# Reshaping a nanobody against a bacterial cupin protein

The target was a bacterial cupin type-2 domain-containing protein, possibly a single domain of it. The site lay mostly across strands and loops, mixing hydrophobic side chains with polar and charged ones.

Target sequence: MLSVESITSLLISNNGREPGARTNWHTHPKGQVLLVLEGEGWYQEKGKTAQAIKKGDVVNIPDNVEHWHGASADHGLVHVAISNYQGEENVTWLSPVTEEEYDSVH

Starting nanobody (VHH) sequence: QVQLVETGGGLVQAGGSLRLSCATSGFIYSLDVMGWYRQAPGKERELVASISRGGKTHYADSVKGRFTISRDNAKNTISLEMNSLKPDDTAVYYCNIGDYNGWPGDNWGQGTQVTVSS

All structures and binding changes here were calculated, and only experiments could confirm them. Numbering runs sequentially along each chain rather than by an antibody scheme.

Initially, the binder's third complementarity-determining region (CDR3) reached target residues including Leu11, Arg17 and Trp93. CDR2 met target Glu89, while the framework lay along the target from Leu94 to Glu99. Each round modified the current lead, the best design up to that point.

## Round 1: G102H and W103V

In CDR3, Gly102 shared a backbone hydrogen bond with target Asn24, and Trp103 lay against target Arg17, Ala21, Arg22, Thr23 and His69. Swapping both reduced predicted binding.

His102 bonded to target Asn15 and Val103 took over the Asn24 bond, but binder Asp99 lost its salt bridge to target Arg17. Valine probably could not fill the space left by tryptophan, though either swap could have been responsible.

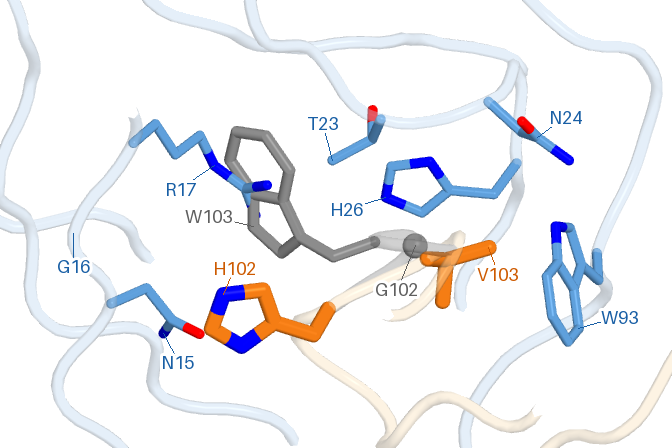
G102H and W103V near target Asn15, Arg17, Asn24 and Trp93, with old side chains gray, new ones orange and target residues blue. Only one of the repeated predictions is pictured each time, with dashes for its possible hydrogen bonds; a bond that most other predictions lack is treated as absent in the text.

## Round 2: G98L

Gly98 in CDR3 only grazed target Trp93. With leucine there, the design was predicted to bind more weakly.

Leu98 did rest against Trp93, so the contacts did not explain the loss. The loop may have needed glycine's small size or backbone freedom.

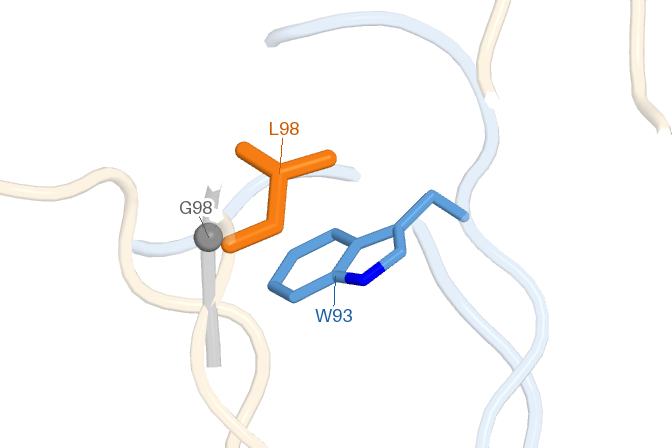
G98L beside target Trp93.

## Round 3: D99N and G102E

Binder Asp99 formed the salt bridge to target Arg17 and a backbone hydrogen bond to target Trp93, while Gly102 bonded to target Asn24. Predicted binding was reduced.

The variant could not be placed reliably on the target. Neutralizing Asp99 and crowding position 102 were both plausible causes.

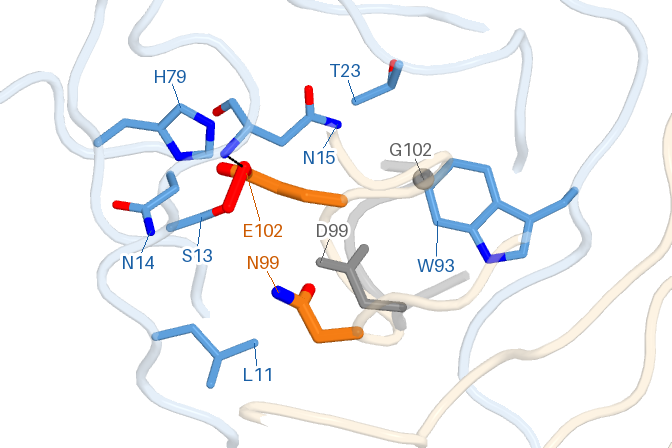
D99N and G102E with target residues including Ser13, Asn15 and Trp93.

## Round 4: Y100P and N101D

In CDR3, Tyr100 touched target Leu11 and Ser83 and hydrogen-bonded to the target backbone at Leu11 and Ala81. Its neighbor Asn101 bonded to target Ser13, Gln32, His26 and His69. Predicted binding was essentially unchanged, and the swaps were not kept.

Pro100 still touched Leu11, Asp101 bonded to target Ser13, Asn15, His26 and Gln32, and binder Arg53 gained a salt bridge to target Glu88. Either the tyrosine contributed little or the new contacts compensated.

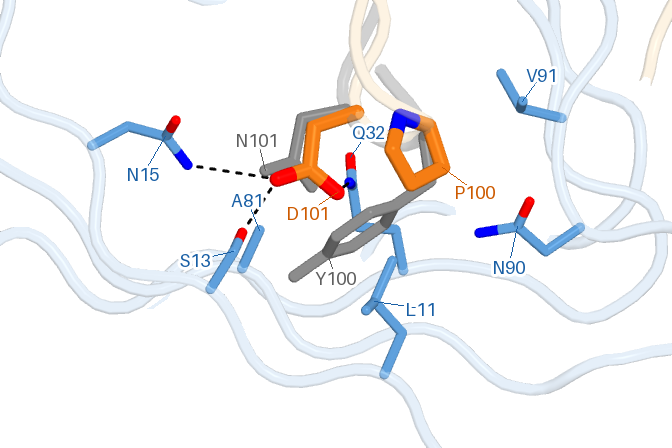
Y100P and N101D among target Leu11, Ser13, Asn15 and Gln32.

## Round 5: Y29F and Y100F

Each swap removed a hydroxyl: from CDR1 Tyr29, which had no consistent target contact, and from Tyr100, which bonded to the target backbone. Predicted binding stayed about level, leaving the starting design as the current lead.

Phe29 remained unengaged, while Phe100 lay against target Leu11, Ser13, Ser83 and Asn90. The lost hydrogen bonds appeared dispensable.

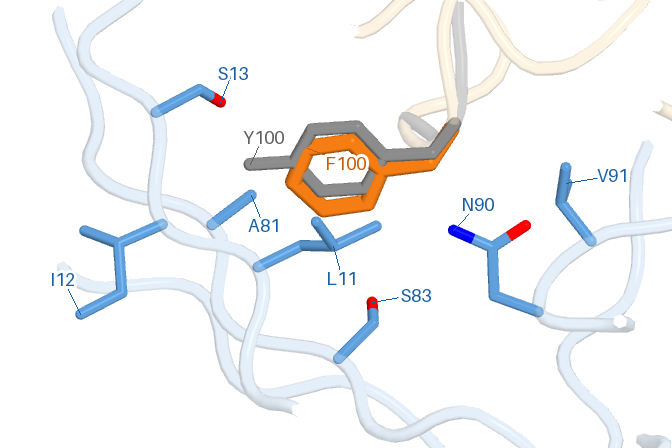
Y100F near target Leu11, Ser13, Ser83 and Asn90.

## Round 6: G102S and P104K

Binder Gly102 bonded to target Asn24, and Pro104, also in CDR3, leaned on target Trp93. This variant was predicted to bind far more weakly.

No dependable bound arrangement emerged. Glycine permits unusual backbone angles and proline restricts them, so replacing both may have distorted the loop.

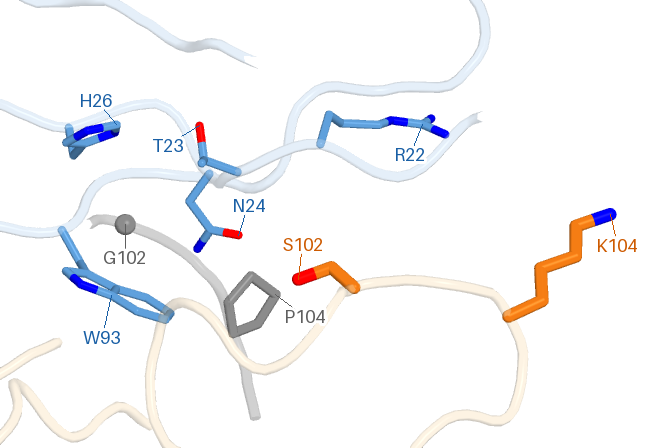
G102S and P104K, overlaid on the earlier design's pose, near target Asn24 and Trp93.

## Round 7: G55F and G102H

Gly55 in CDR2 brushed target Glu89, while Gly102 met the backbone of target Asn24. Predicted binding fell sharply.

The binder's position was too uncertain to read contacts. Suspicion fell on position 102, given the earlier rounds, but its effect was not isolated.

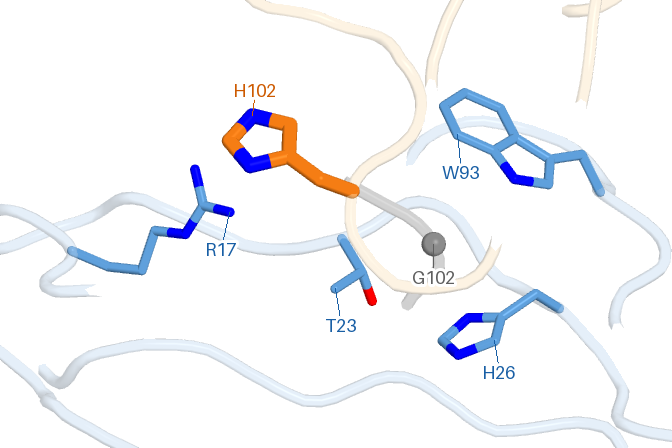
G102H, superimposed on the earlier design's pose, with target Arg17, Thr23, His26 and Trp93.

## Round 8: G55Y

Binder Gly55, in marginal contact with target Glu89, was now swapped alone. Predicted binding improved, and this design became the current lead.

Tyr55 also only skimmed Glu89, so the contacts offered no explanation. Evidently an aromatic ring could fit here, which pointed further toward G102H as the trouble in round 7.

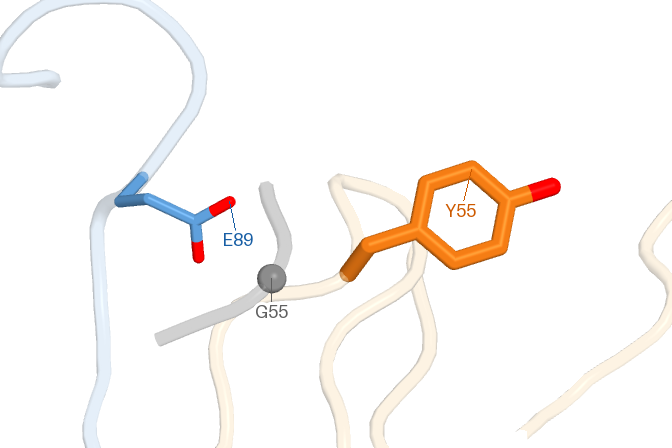
G55Y beside target Glu89.

## Round 9: S52T and P104T

Ser52 in CDR2 hydrogen-bonded to target Glu89, and Pro104 rested on target Trp93. The double threonine variant was predicted to bind more weakly than the current lead.

Both threonines touched the same partners, but the Glu89 hydrogen bond disappeared. That loss, or a looser CDR3 without proline, could have accounted for the decline.

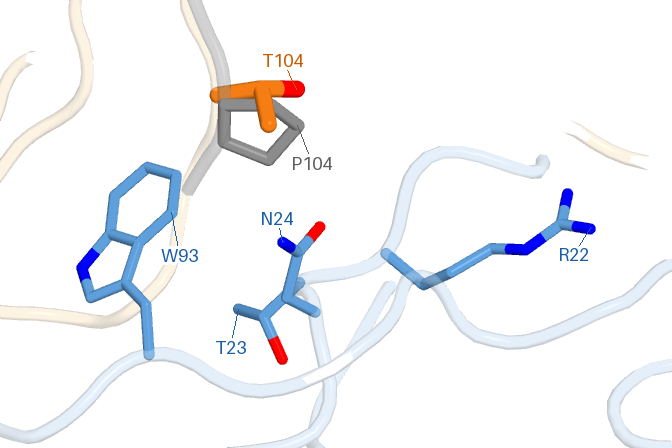
P104T near target Arg22, Thr23, Asn24 and Trp93.

## Round 10: G54I and G102S

In the current lead, CDR2 Gly54 lightly contacted target Glu88 and Glu89, and Gly102 still bonded to target Asn24. Replacing both greatly reduced predicted binding.

The complex could not be modelled with confidence. Either loop may have lacked room for a side chain.

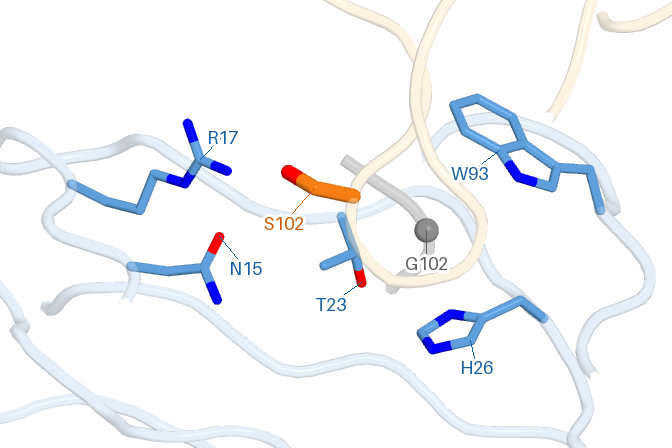
G102S, placed on the earlier design's pose, among target Asn15, Arg17, Thr23 and His26.

## Round 11: L31P and S52R

Leu31 in CDR1 touched target Leu11, while binder Ser52 bonded to target Glu89. The result was a large drop in predicted binding.

There was no trustworthy placement to inspect. Although arginine could in principle pair with glutamate, it may have been too long here, and proline may have bent CDR1.

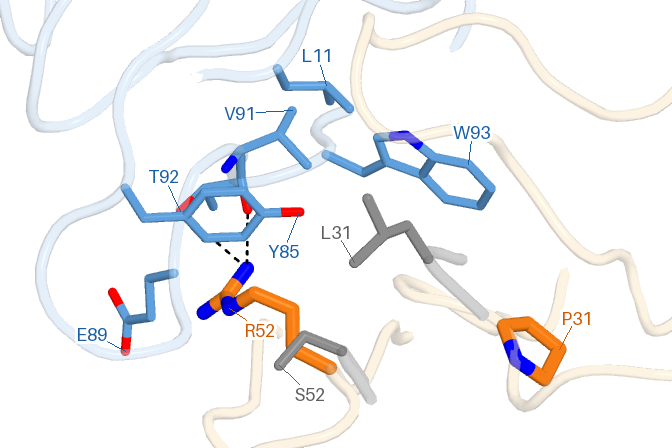
L31P and S52R with target residues including Leu11, Tyr85 and Glu89.

## Round 12: V33W and P104M

Val33 in CDR1 and Pro104 in CDR3 both sat against target Trp93. With larger side chains at both positions, predicted binding was reduced.

Each still reached Trp93, but framework Glu44 lost its contacts with target Thr98 and Glu99. The added bulk may have tilted the binder.

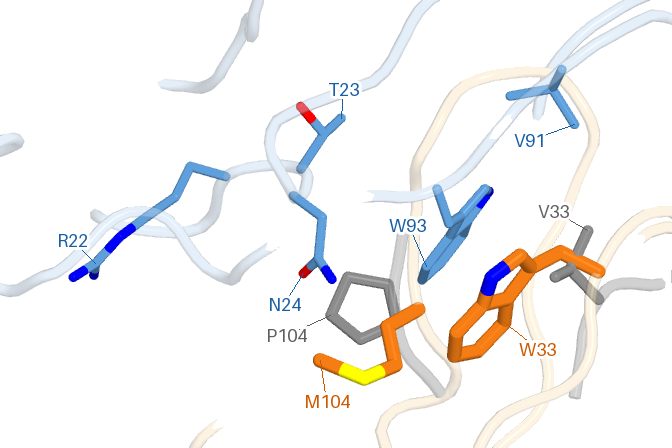
V33W and P104M around target Val91 and Trp93.

## Round 13: S50E and Y100K

Ser50 in CDR2 now scarcely reached target Trp93, and Tyr100 lay on target Leu11 and Ser13. The charged replacements weakened predicted binding.

Glu50 pressed against Trp93, while Lys100 touched Leu11 and bonded to target Tyr85 and Asn90. Stripping water from charged groups beside hydrophobic residues may have cost more than these contacts returned.

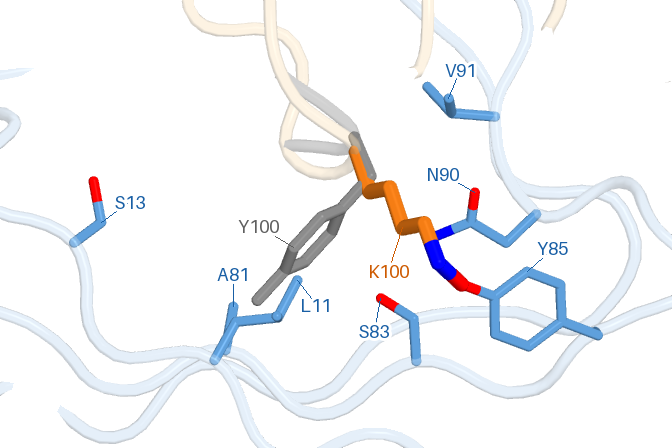
Y100K near target Leu11, Tyr85 and Asn90.

## Round 14: V33I and Y100G

Binder Val33, against target Trp93, grew by one carbon, while Tyr100, against target Leu11 and Ser13, lost its side chain. The design was predicted to bind more tightly and became the current lead.

Ile33 reached target Val91 as well as Trp93. Gly100 made only glancing contacts, but binder Asp32 gained hydrogen bonds to target Tyr85 and Asn90. Meanwhile, Asp99 lost its bonds to target Arg17 and Trp93, and Pro104 left Trp93. Isoleucine plausibly fitted the hydrophobic patch better, and removing the ring may have let CDR1 approach, but the effects could not be separated.

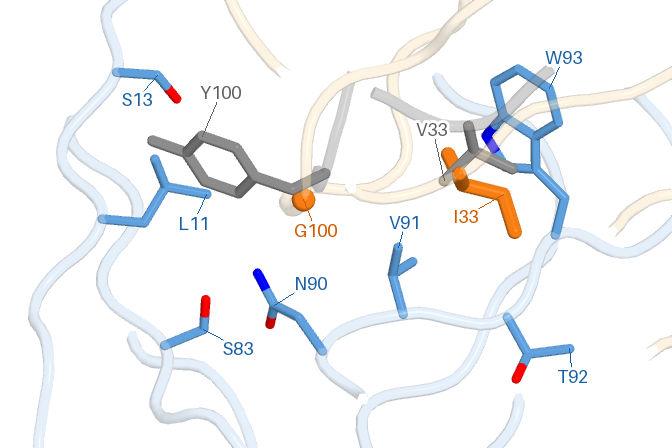
V33I and Y100G among target Leu11, Asn90, Val91 and Trp93.

## Round 15: N96Y and D99L

In CDR3, Asn96 rested on target Trp93, and Asp99 now only brushed target Ser13, Asn15 and Val91. Predicted binding was much reduced.

Tyr96 stayed on Trp93, and Leu99 made only faint contacts. CDR3 gained hydrogen bonds, but framework Tyr37 lost Trp93, and Glu44 lost target Thr98 and Glu99. As in round 12, bulk near Trp93 may have displaced the framework.

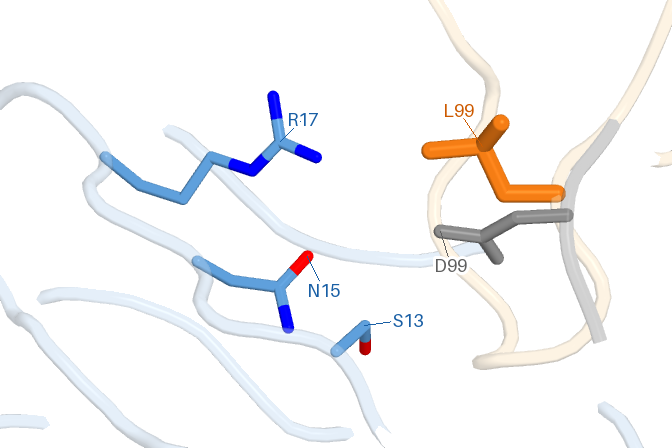
D99L near target Ser13, Asn15 and Arg17.

## Round 16: L31I and D99E

Binder Leu31 no longer had a consistent target contact, and Asp99 skimmed target Ser13, Asn15 and Val91. These conservative swaps improved predicted binding and were kept.

Neither new side chain engaged the target firmly. Elsewhere, binder Arg53 met target Tyr85, Gly100 bonded to target Ser83, and Asn101 bonded to target Asn15 while leaving Ala81. Gly102 lost its bond to target Asn24. The benefit was probably indirect, through the loops settling differently.

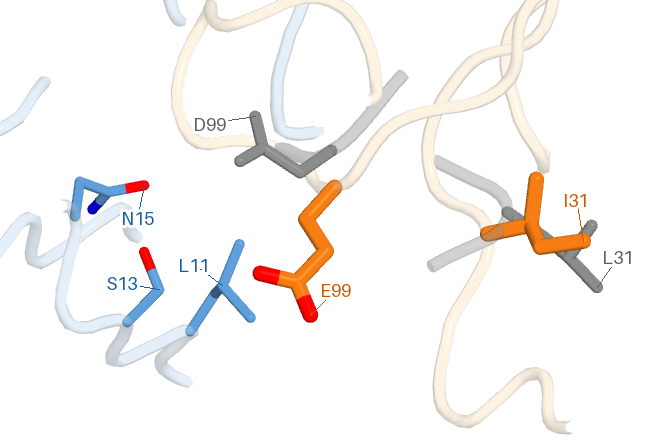
L31I and D99E near target Leu11, Ser13 and Asn15.

## The resulting design

The best design carried L31I, V33I, G55Y, D99E and Y100G. It was predicted to bind far more tightly than the start, with a confidently modelled interface.

Final sequence: QVQLVETGGGLVQAGGSLRLSCATSGFIYSIDIMGWYRQAPGKERELVASISRGYKTHYADSVKGRFTISRDNAKNTISLEMNSLKPDDTAVYYCNIGEGNGWPGDNWGQGTQVTVSS

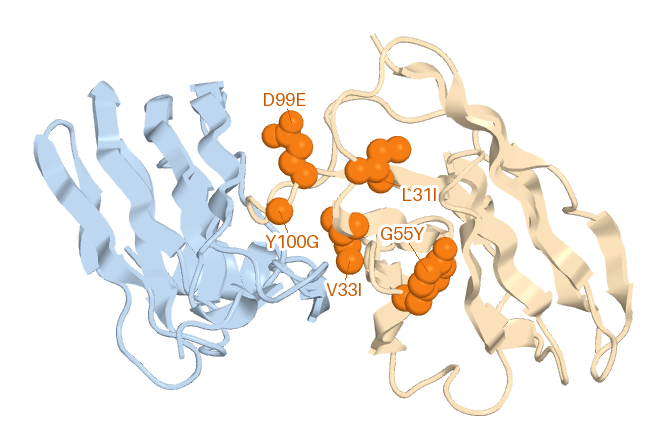
The whole final complex, with the target pale blue, the binder pale orange and side chains that differ from the start as orange spheres.

## What this target wants from a binder

The predictions favored a snug fit around target Trp93, supplied by binder Ile33, Tyr37, Leu47, Ser50 and Asn96. A medium hydrophobic side chain suited position 33, whereas designs with large rings at 33 or 96, leucine at 98 or glutamate at 50 fared worse. Binder Trp103 appeared to be another anchor, its broad ring spanning target residues including Arg17, His69 and His79.

Around these anchors, the favored design used matched polar groups: binder Asp32 with target Tyr85 and Asn90, Ser52 with target Glu89, and Asn101 with target Ser13 and Asn15. Binder Arg53 and Asp106 formed salt bridges with target Glu88 and Arg17, respectively. Position 100 did not need a ring, and tyrosine at 55 helped for no visible reason.

The predictions also favored keeping binder Gly98, Gly102 and Pro104, although the latter two were only swapped alongside other residues. Their original contacts vanished in improved designs, so their value more likely lay in shaping CDR3.